Substitution analysis of a nanobody designed against a DUF2322 family protein

The target was a DUF2322 family protein from Acidithiobacillaceae.

Target sequence: MTYQQGTTMSTTTLPNIDHVCKLLLYGGPLAQLQGELVKQPDQEISVAVLYQLALRHGVISPTAAREGLALLAAAGPAGDAGRAILERVLAEGDFLAVRVTR

Starting nanobody, numbered sequentially along the chain: QVQLVETGGGLVQPGGSLRLSCTASGFTVSSSLMYWVRQAPGKGLEWLSGIFGIDGTTSYARSVKGRFTISRDNAKNTLYLQMNSLQPDDTAVYFCVKLSLGGGFYTITQYWGQGTQVTVSS

A model of the two together, with the target as the first chain:
């Protein structure tokens, strides 16, 4: 998976999530808690991708969600939780703000 | 101290246009996560449009996409909502909101303006 363009090959790496216990997901006009994504071995890729989206986009908007679904396309079951969250963002047209817990 | 002041509301006929302004102080609009919400009489809050991310990416609720345009003027430190093709259903108090994501995303804070009334009536 190559994200940068140039004369050298580069691999887009997901962010380091060693400091992350879980992601809390806030949405709607009042930024209310709507979900969470716990860092467990079977969903680390989902946590890393959603965290990367927050770093790149500020919030997980429909635009960010489409990018995240592309990143999770080949993740297998470990991507299930992430895909479900991002599909909900696309369906509702809203955004999710991300809070990290340690 | 973060402050947000909405202006530009008023009475407009159906099909009309109006531009709301949100003048910010205590922070820089150009690097901030901001959005508009409204509250119609007797109804809950409805998120309308936001400007997000480092590059200023925008997003719109389905109810206003194609009619409303969010923008910002960095020199005036002001967020705008251009509202076209207004209908009676757009009657509401419109609020500008700043979302602050502090401490590496460990905290989330919302700052609200006092709102500006928009009335669409013949």
């Amino acid at each position: 998976m190559t994200y940068q363009q140039g004369t050298t090959m580069s691999t887009t790496t997901l962010p380091n999530i060693d400091h992350v216990c879980k992601l809390l997901l806030y949405g709607g006009p009042l930024a209310q808690l709507q979900g969470e994504l716990v860092k467990q071995p079977d969903q680390e890729i989902s946590v890393a991708v959603l965290y990367q989206l927050a770093l790149r986009h500020g919030v997980i908007s429909p635009t960010a969600a489409r990018e995240g679904l592309a990143l999770l396309a080949a993740a297998g079951p470990a991507g299930d939780a992430g895909r479900a969250i991002l599909e909900r963002v696309l369906a509702e047209g809203d955004f999710l703000a991300v809070r990290v817990t340690r | 101290q973060v402050q947000l002041v909405e202006t530009g509301g008023g009475l407009v006929q159906p099909g009309g246009s109006l531009r709301l302004s949100c003048t910010a102080s205590g922070f820089t609009v150009s690097s901030s996560l901001m959005y508009w919400v409204r509250q119609a009489p007797g109804k809950g809050l409805e998120w309308l449009s936001g400007i997000f991310g480092i590059d200023g990416t925008t997003s719109y609720a389905r109810s206003v996409k194609g009619r409303f345009t969010i923008s910002r003027d960095n020199a005036k430190n002001t967020l705008y909502l251009q509202m076209n093709s207004l209908q009676p259903d757009d009657t509401a108090v419109y609020f500008c909101v700043k979302l602050s994501l502090g401490g590496g995303f460990y905290t989330i804070t919302q700052y609200w303006g006092q709102g500006t009334q928009v009335t669409v009536s013949s």

All structures and outcomes below came from a structure prediction model rather than from measurement, and real binding may differ.

The Y35M substitution in CDR1 greatly reduced predicted binding relative to the starting design, which remained the incumbent (the best design so far). Tyr35 had formed a hydrogen bond to the backbone of target Pro29 and rested against target Phe95. The mutant could not be placed reliably on the target. Methionine has neither a hydroxyl nor a ring, so it probably could not reproduce this pair of interactions.

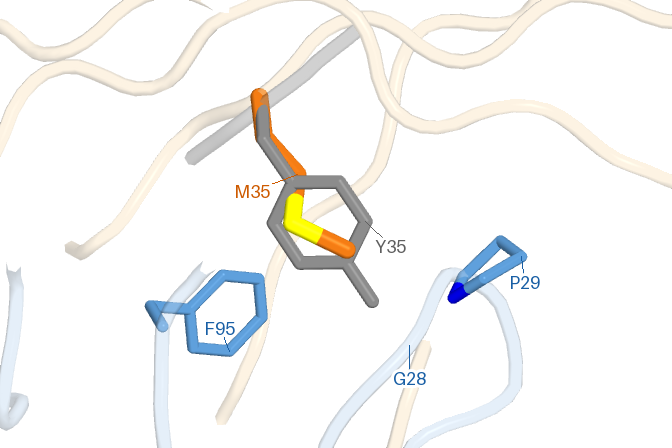
Y35M on the incumbent's pose near target Pro29 and Phe95, with the old side chain in gray, the new one in orange and target residues in blue. The close-ups each come from a single predicted structure, whose polar contacts are dashed; only those that persist from model to model count as bonds in the text.

With L101D/F105I in CDR3, predicted affinity decreased sharply. Leu101 had only grazed target Gly58 and Ala97, whereas Phe105 had lain against the helical target residues Tyr51, Ala54 and Leu55 and shared a main-chain hydrogen bond with target Val100. No dependable complex was obtained. Either the missing ring or a carboxylate in nonpolar surroundings could have been responsible.

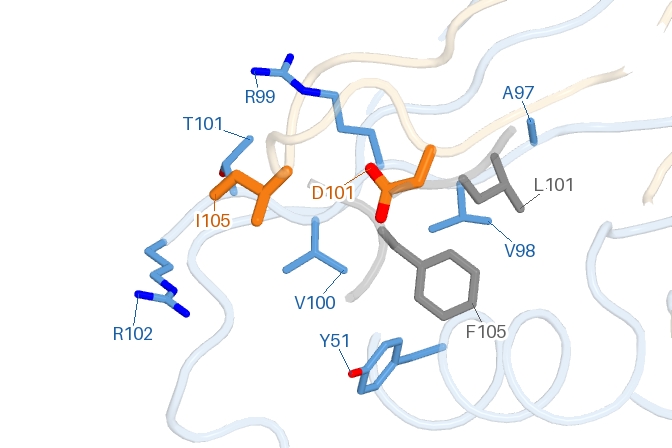
L101D/F105I on the incumbent's pose, with target Tyr51 and Ala97 through Arg102.

The Y35L/T57I mutant also showed a large decrease in predicted affinity. Its position on the target was uncertain. Leucine, like methionine, could not supply the hydrogen bond from Tyr35 to target Pro29, although the replacement of CDR2 Thr57, which had touched target Thr63, may have contributed.

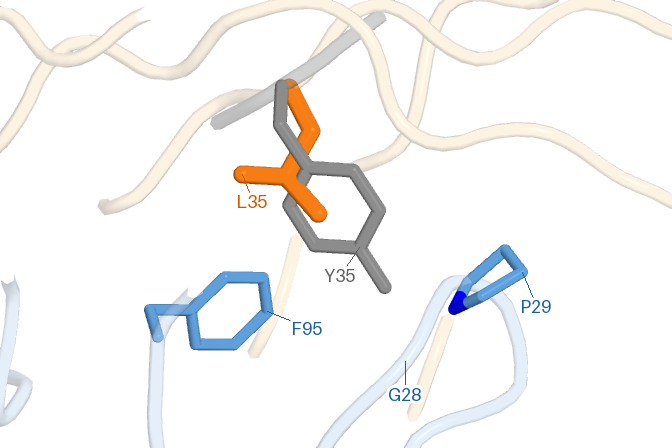
Y35L on the incumbent's pose, beside target Gly28, Pro29 and Phe95.

Predicted binding was strongly reduced by I108Q. In CDR3, Ile108 had leaned on the target strand residues Tyr26 and Arg99, and the mutant gave no convincing binding mode. An aromatic ring and the aliphatic stem of an arginine offer a largely nonpolar surface, which presumably suited a branched hydrocarbon better than a flexible amide.

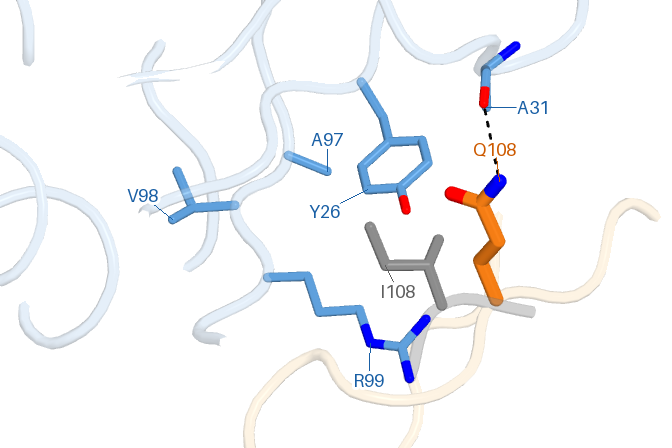
I108Q among target Tyr26, Ala97 and Arg99.

F52N/T57S in CDR2 produced a large increase in predicted affinity and became the incumbent. Phe52 had contacted target Val59 and Phe95; Asn52 kept the Phe95 contact and added a hydrogen bond to the backbone of target His57. Ser57 met target Thr63 as threonine had. Elsewhere, binder Leu33, Trp47 and Ile54 gained contacts with target Val59, Gly93 and His57, respectively, while binder Tyr35 lost touch with target Phe95. The smaller side chains may have let CDR2 settle closer, but neither substitution was tested alone.

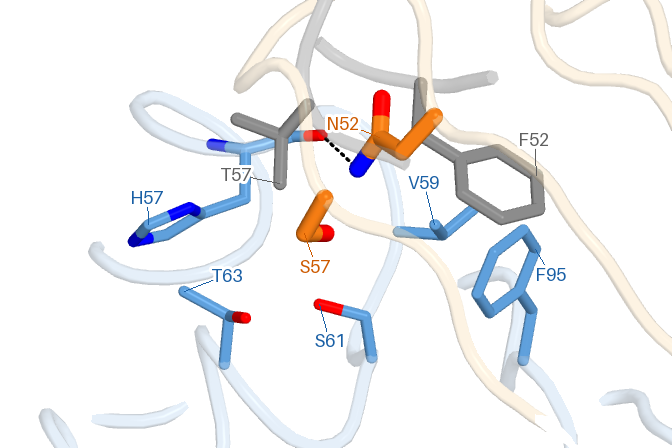
F52N/T57S with target His57, Val59, Thr63 and Phe95.

On this new background, Y106F/I108L decreased predicted affinity. Tyr106 in CDR3 had contacted target Val100 and Arg102; Phe106 retained Val100 and formed a hydrogen bond from its backbone to target Arg99, but lost Arg102. Ile108 had reached both Tyr26 and Ala97 of the target, and Leu108 reached only Tyr26. Binder Leu101 also parted from target Gly58. Looser CDR3 packing may have outweighed new contacts made by binder Leu33, Asp55 and Ser59.

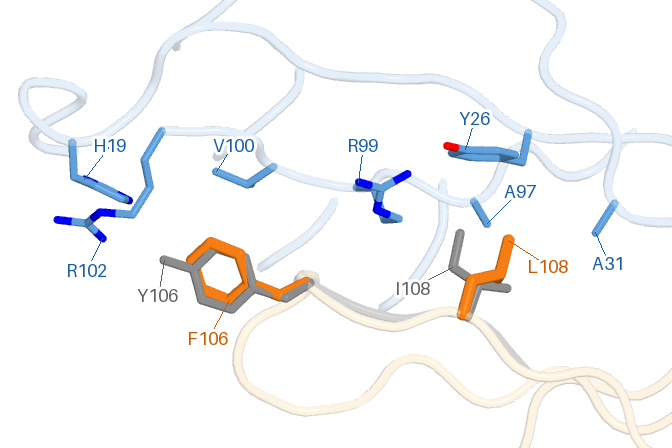
Y106F/I108L with target Tyr26, Ala97, Arg99, Val100 and Arg102.

D55Y greatly reduced predicted binding. Asp55 in CDR2 had been hydrogen bonded to target His57, and the mutant could not be positioned with confidence. A short carboxylate is a good partner for histidine, and the much larger tyrosine probably broke that pairing or crowded the loop.

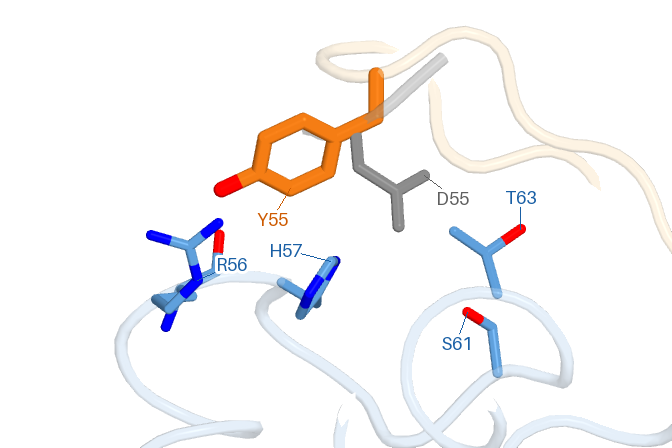
D55Y on the incumbent's pose, near target Arg56, His57, Ser61 and Thr63.

A steep decrease in predicted affinity followed F105V/Y106I. Phe105 had covered target Ala54 and Leu55 and paired its backbone with target Val100, but Val105 made no persistent contact. Ile106 merely brushed target Arg99, giving up the tyrosine's contacts with Val100 and Arg102. Two adjacent β-branched residues may have altered the loop, and valine was probably too short to reach the target helix.

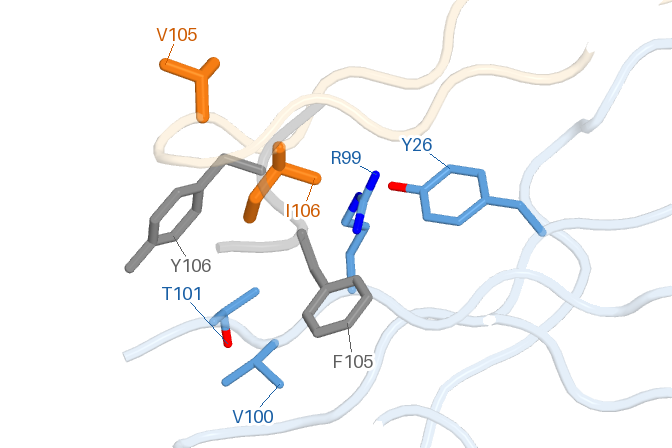
F105V/Y106I, with the incumbent overlaid on the mutant's pose, near target Tyr26, Arg99 and Val100.

For I54N/D55Y, predicted binding was again much reduced. Both original residues had engaged target His57, Ile54 through packing and Asp55 through a hydrogen bond, and no trustworthy pose emerged without them. Because D55Y alone had behaved similarly, the result showed only that Asn54 did not compensate.

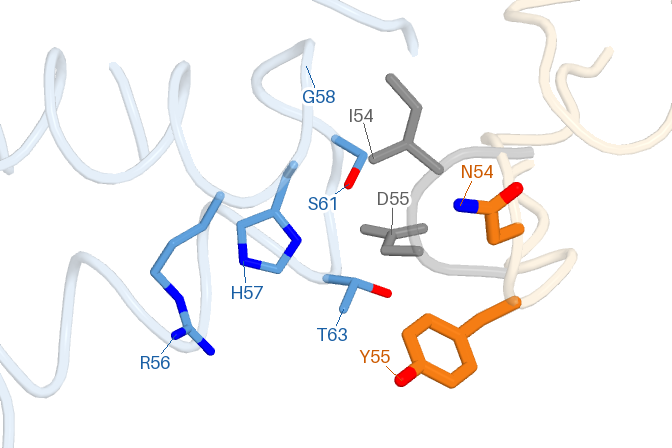
I54N/D55Y on the incumbent's pose, with target Arg56, His57 and Gly58.

The single substitution I54F caused a large decrease in predicted affinity. Phe54 preserved the contact with target His57 and added one with target Gly58, while binder Ser59 gained target Phe95. These contacts did not explain the decrease.

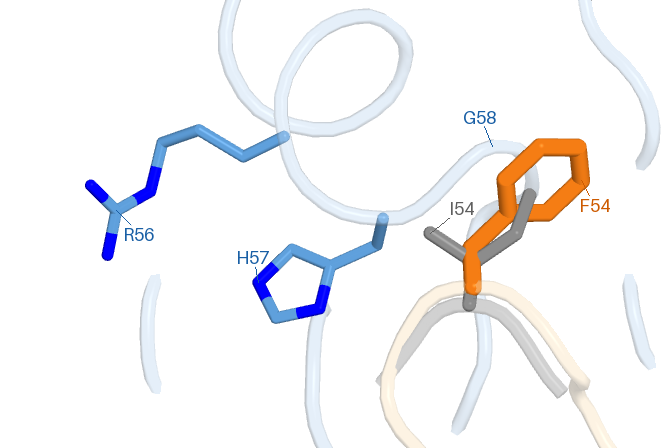
I54F beside target Arg56, His57 and Gly58.

Y106D improved predicted binding and joined F52N/T57S in the incumbent. The tyrosine's packing against target Val100 and Arg102 disappeared, but the backbone of Asp106 formed a hydrogen bond to target Arg99, and neighbouring binder Phe105 now packed against target Val100. A ring was therefore dispensable at position 106. The negative charge may have complemented the nearby target arginines, although no salt bridge was seen.

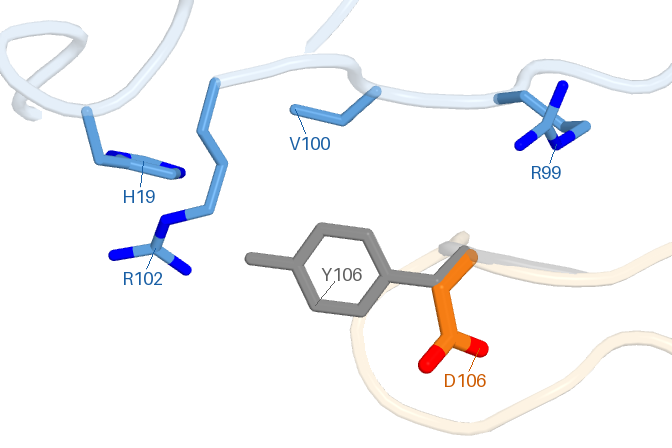
Y106D with target Arg99, Val100 and Arg102.

Predicted affinity decreased greatly with S59K. Ser59 in CDR2 had touched target Pro62 and formed a hydrogen bond to the backbone of target Gly93. Lys59 lay along target Pro62, Gly93 and Phe95 and bonded to the backbones of target Val89 and Leu90, and binder Asp55 also gained contacts. However, binder Tyr35 lost its hydrogen bond to target Pro29, and framework Trp47 separated from target Gly93 and Phe95. The long lysine seemed to make its own contacts at the expense of more valuable ones.

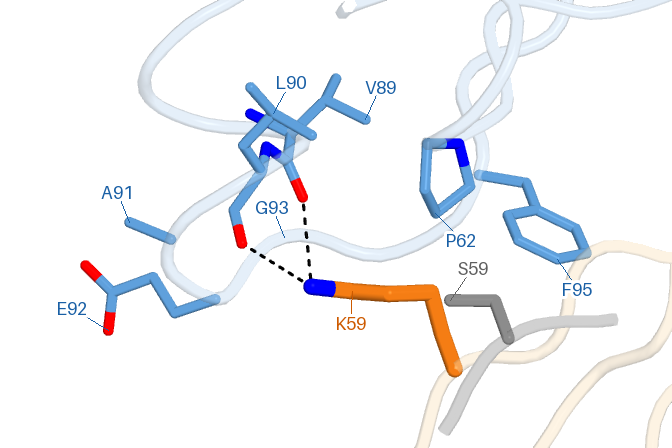
S59K with target Pro62, Val89, Leu90, Gly93 and Phe95.

The D55R/D106I mutant had severely reduced predicted binding. It removed two acidic residues, Asp55, which had bonded to target His57, and Asp106, whose backbone had bonded to target Arg99, and it yielded no reliable complex. The shift toward positive charge was plausibly unfavorable near target Arg56 and Arg99, but the two effects could not be separated.

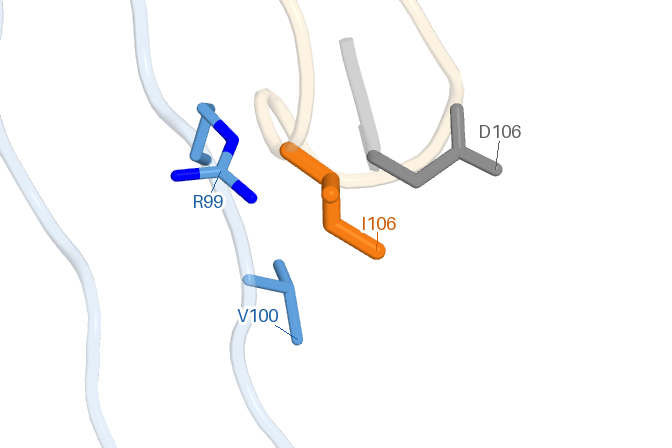
D106I on the incumbent's pose, beside target Arg99 and Val100.

L33F/N52D left predicted binding essentially unchanged, and the incumbent was retained. In CDR1, Phe33 kept the leucine's contact with target Val59 and extended to target Phe95. Asp52 sat against target Val59 and Ser61, without the asparagine's Phe95 contact or its hydrogen bond to the His57 backbone; a carboxylate cannot donate to a carbonyl as an amide can. Binder Tyr35 and Asp55 gained contacts while Trp47 and Ser59 lost some, so opposing effects may have cancelled.

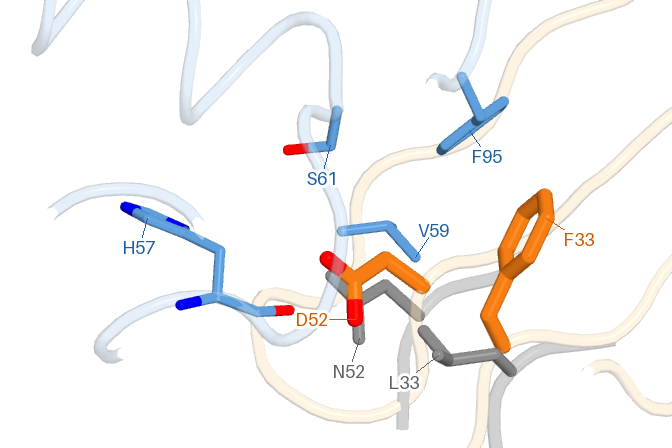
L33F/N52D with target His57, Val59, Ser61 and Phe95.

Y35I/L99I sharply decreased predicted affinity. Tyr35 had bonded to the backbone of target Pro29, and CDR3 Leu99 had lightly touched target Val59 and Ala97, but neither isoleucine held a consistent contact. Despite gains at binder Asp55 and Ser59, binder Trp47, Leu101 and Trp112 came away from target Phe95, Gly58 and Leu30, respectively. The result was consistent with a need for tyrosine at position 35, though a cost from Ile99 could not be excluded.

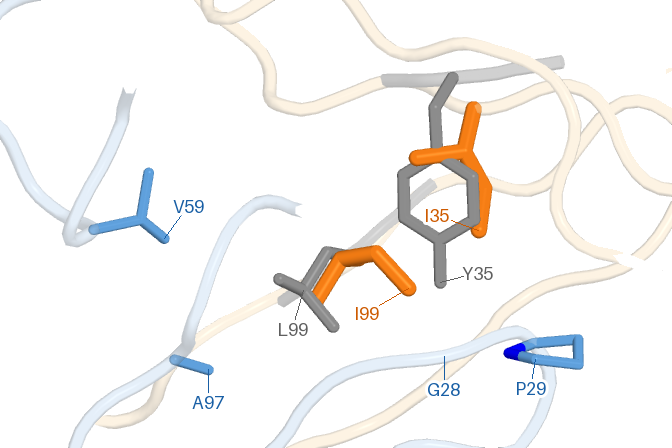
Y35I/L99I with target Gly28, Pro29, Val59 and Ala97.

Predicted affinity increased with L33Y/L101I, and both substitutions entered the incumbent. Leu33 had contacted only target Val59, whereas Tyr33 spanned Val59 and Phe95. Ile101 exchanged the leucine's packing against target Gly58 for glancing contacts with target Gly58, Val59, Ala97 and Val98. Binder Tyr35 gained packing against target Pro29 and Phe95, and binder Leu99 also met Phe95. Fuller enclosure of that target ring was a plausible cause, but the gain could not be assigned to either substitution.

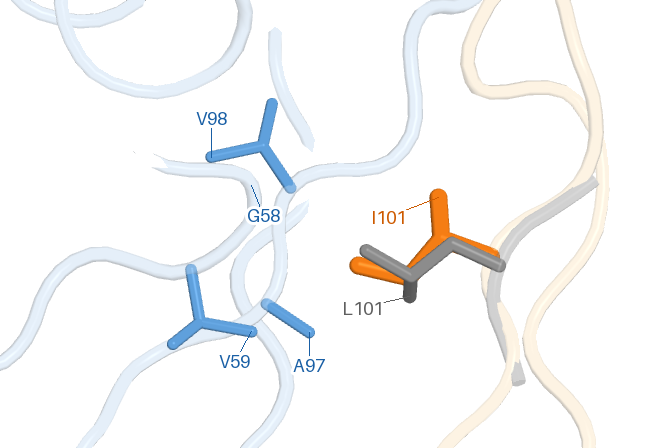
L101I among target Gly58, Val59, Ala97 and Val98.

With Y35G/F105Y, predicted binding was greatly reduced. Tyr35 had held target Pro29 and Phe95, and Phe105 had held target Tyr51, Ala54, Leu55 and Val100, but neither replacement engaged the target stably. The nanobody shifted, taking framework Val37 and Leu45 off target Pro29 and framework Trp47 off target Gly93. Removing the side chain at position 35 may have sufficed, so the tolerance of position 105 for a hydroxyl remained unresolved.

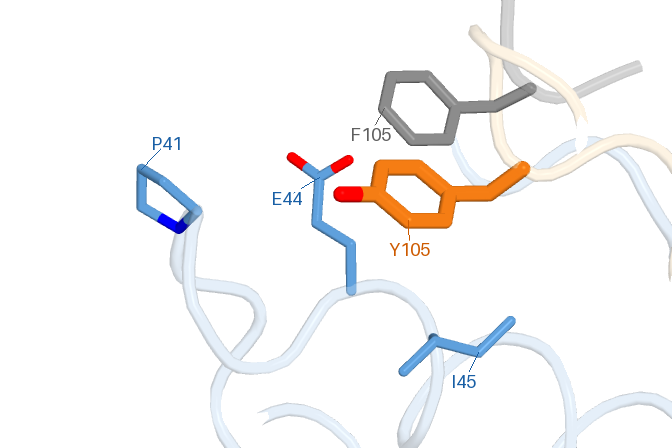
F105Y, with the incumbent overlaid on the mutant's pose, near target Pro41, Glu44 and Ile45.

The best design overall carried L33Y/F52N/T57S/L101I/Y106D. Its predicted binding was greatly improved over that of the starting nanobody, and its interface was modelled with confidence.

Final sequence: QVQLVETGGGLVQPGGSLRLSCTASGFTVSSSYMYWVRQAPGKGLEWLSGINGIDGSTSYARSVKGRFTISRDNAKNTLYLQMNSLQPDDTAVYFCVKLSIGGGFDTITQYWGQGTQVTVSS

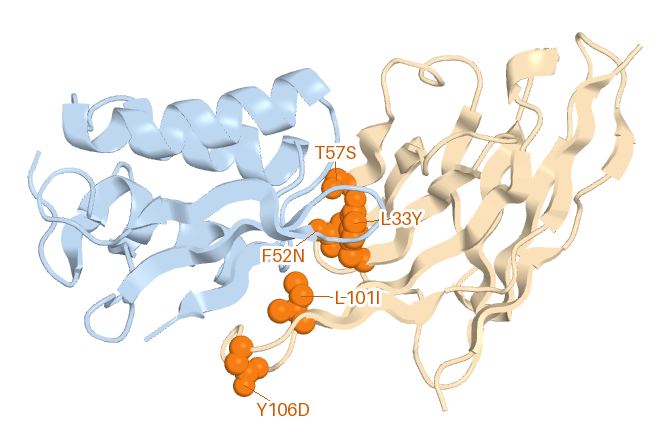
The final complex, with the target in pale blue, the binder in pale orange and side chains that differ from the start as orange spheres.

Taken together, the predictions favored a binder that surrounded the target loop residues Pro29, Leu30 and Phe95 with aromatic and aliphatic side chains while hydrogen bonding to the target backbone. Binder Tyr35 did both. It was supported around target Pro29 and Leu30 by binder Val37, Leu45, Gln110 and Trp112, and around target Phe95 by binder Tyr33, Trp47 and Leu99. In CDR2 the preference was for compact, mostly polar residues: Asn52 and Asp55 bonding to target His57, Ile54 packing against it, and serines at 57 and 59. In CDR3 it was for phenylalanine at 105 against the target helix, aspartate at 106 near target Arg99, and a nonpolar isoleucine at 108 against target Tyr26 and Ala97.

The predictions disfavored every mutant that replaced binder Tyr35, Asp55 or Phe105, although Phe105 was never changed alone. They also argued against glutamine at 108, phenylalanine at 54 and lysine at 59. The latter two added contacts yet greatly decreased predicted affinity, so more contact alone was a poor guide to a better design.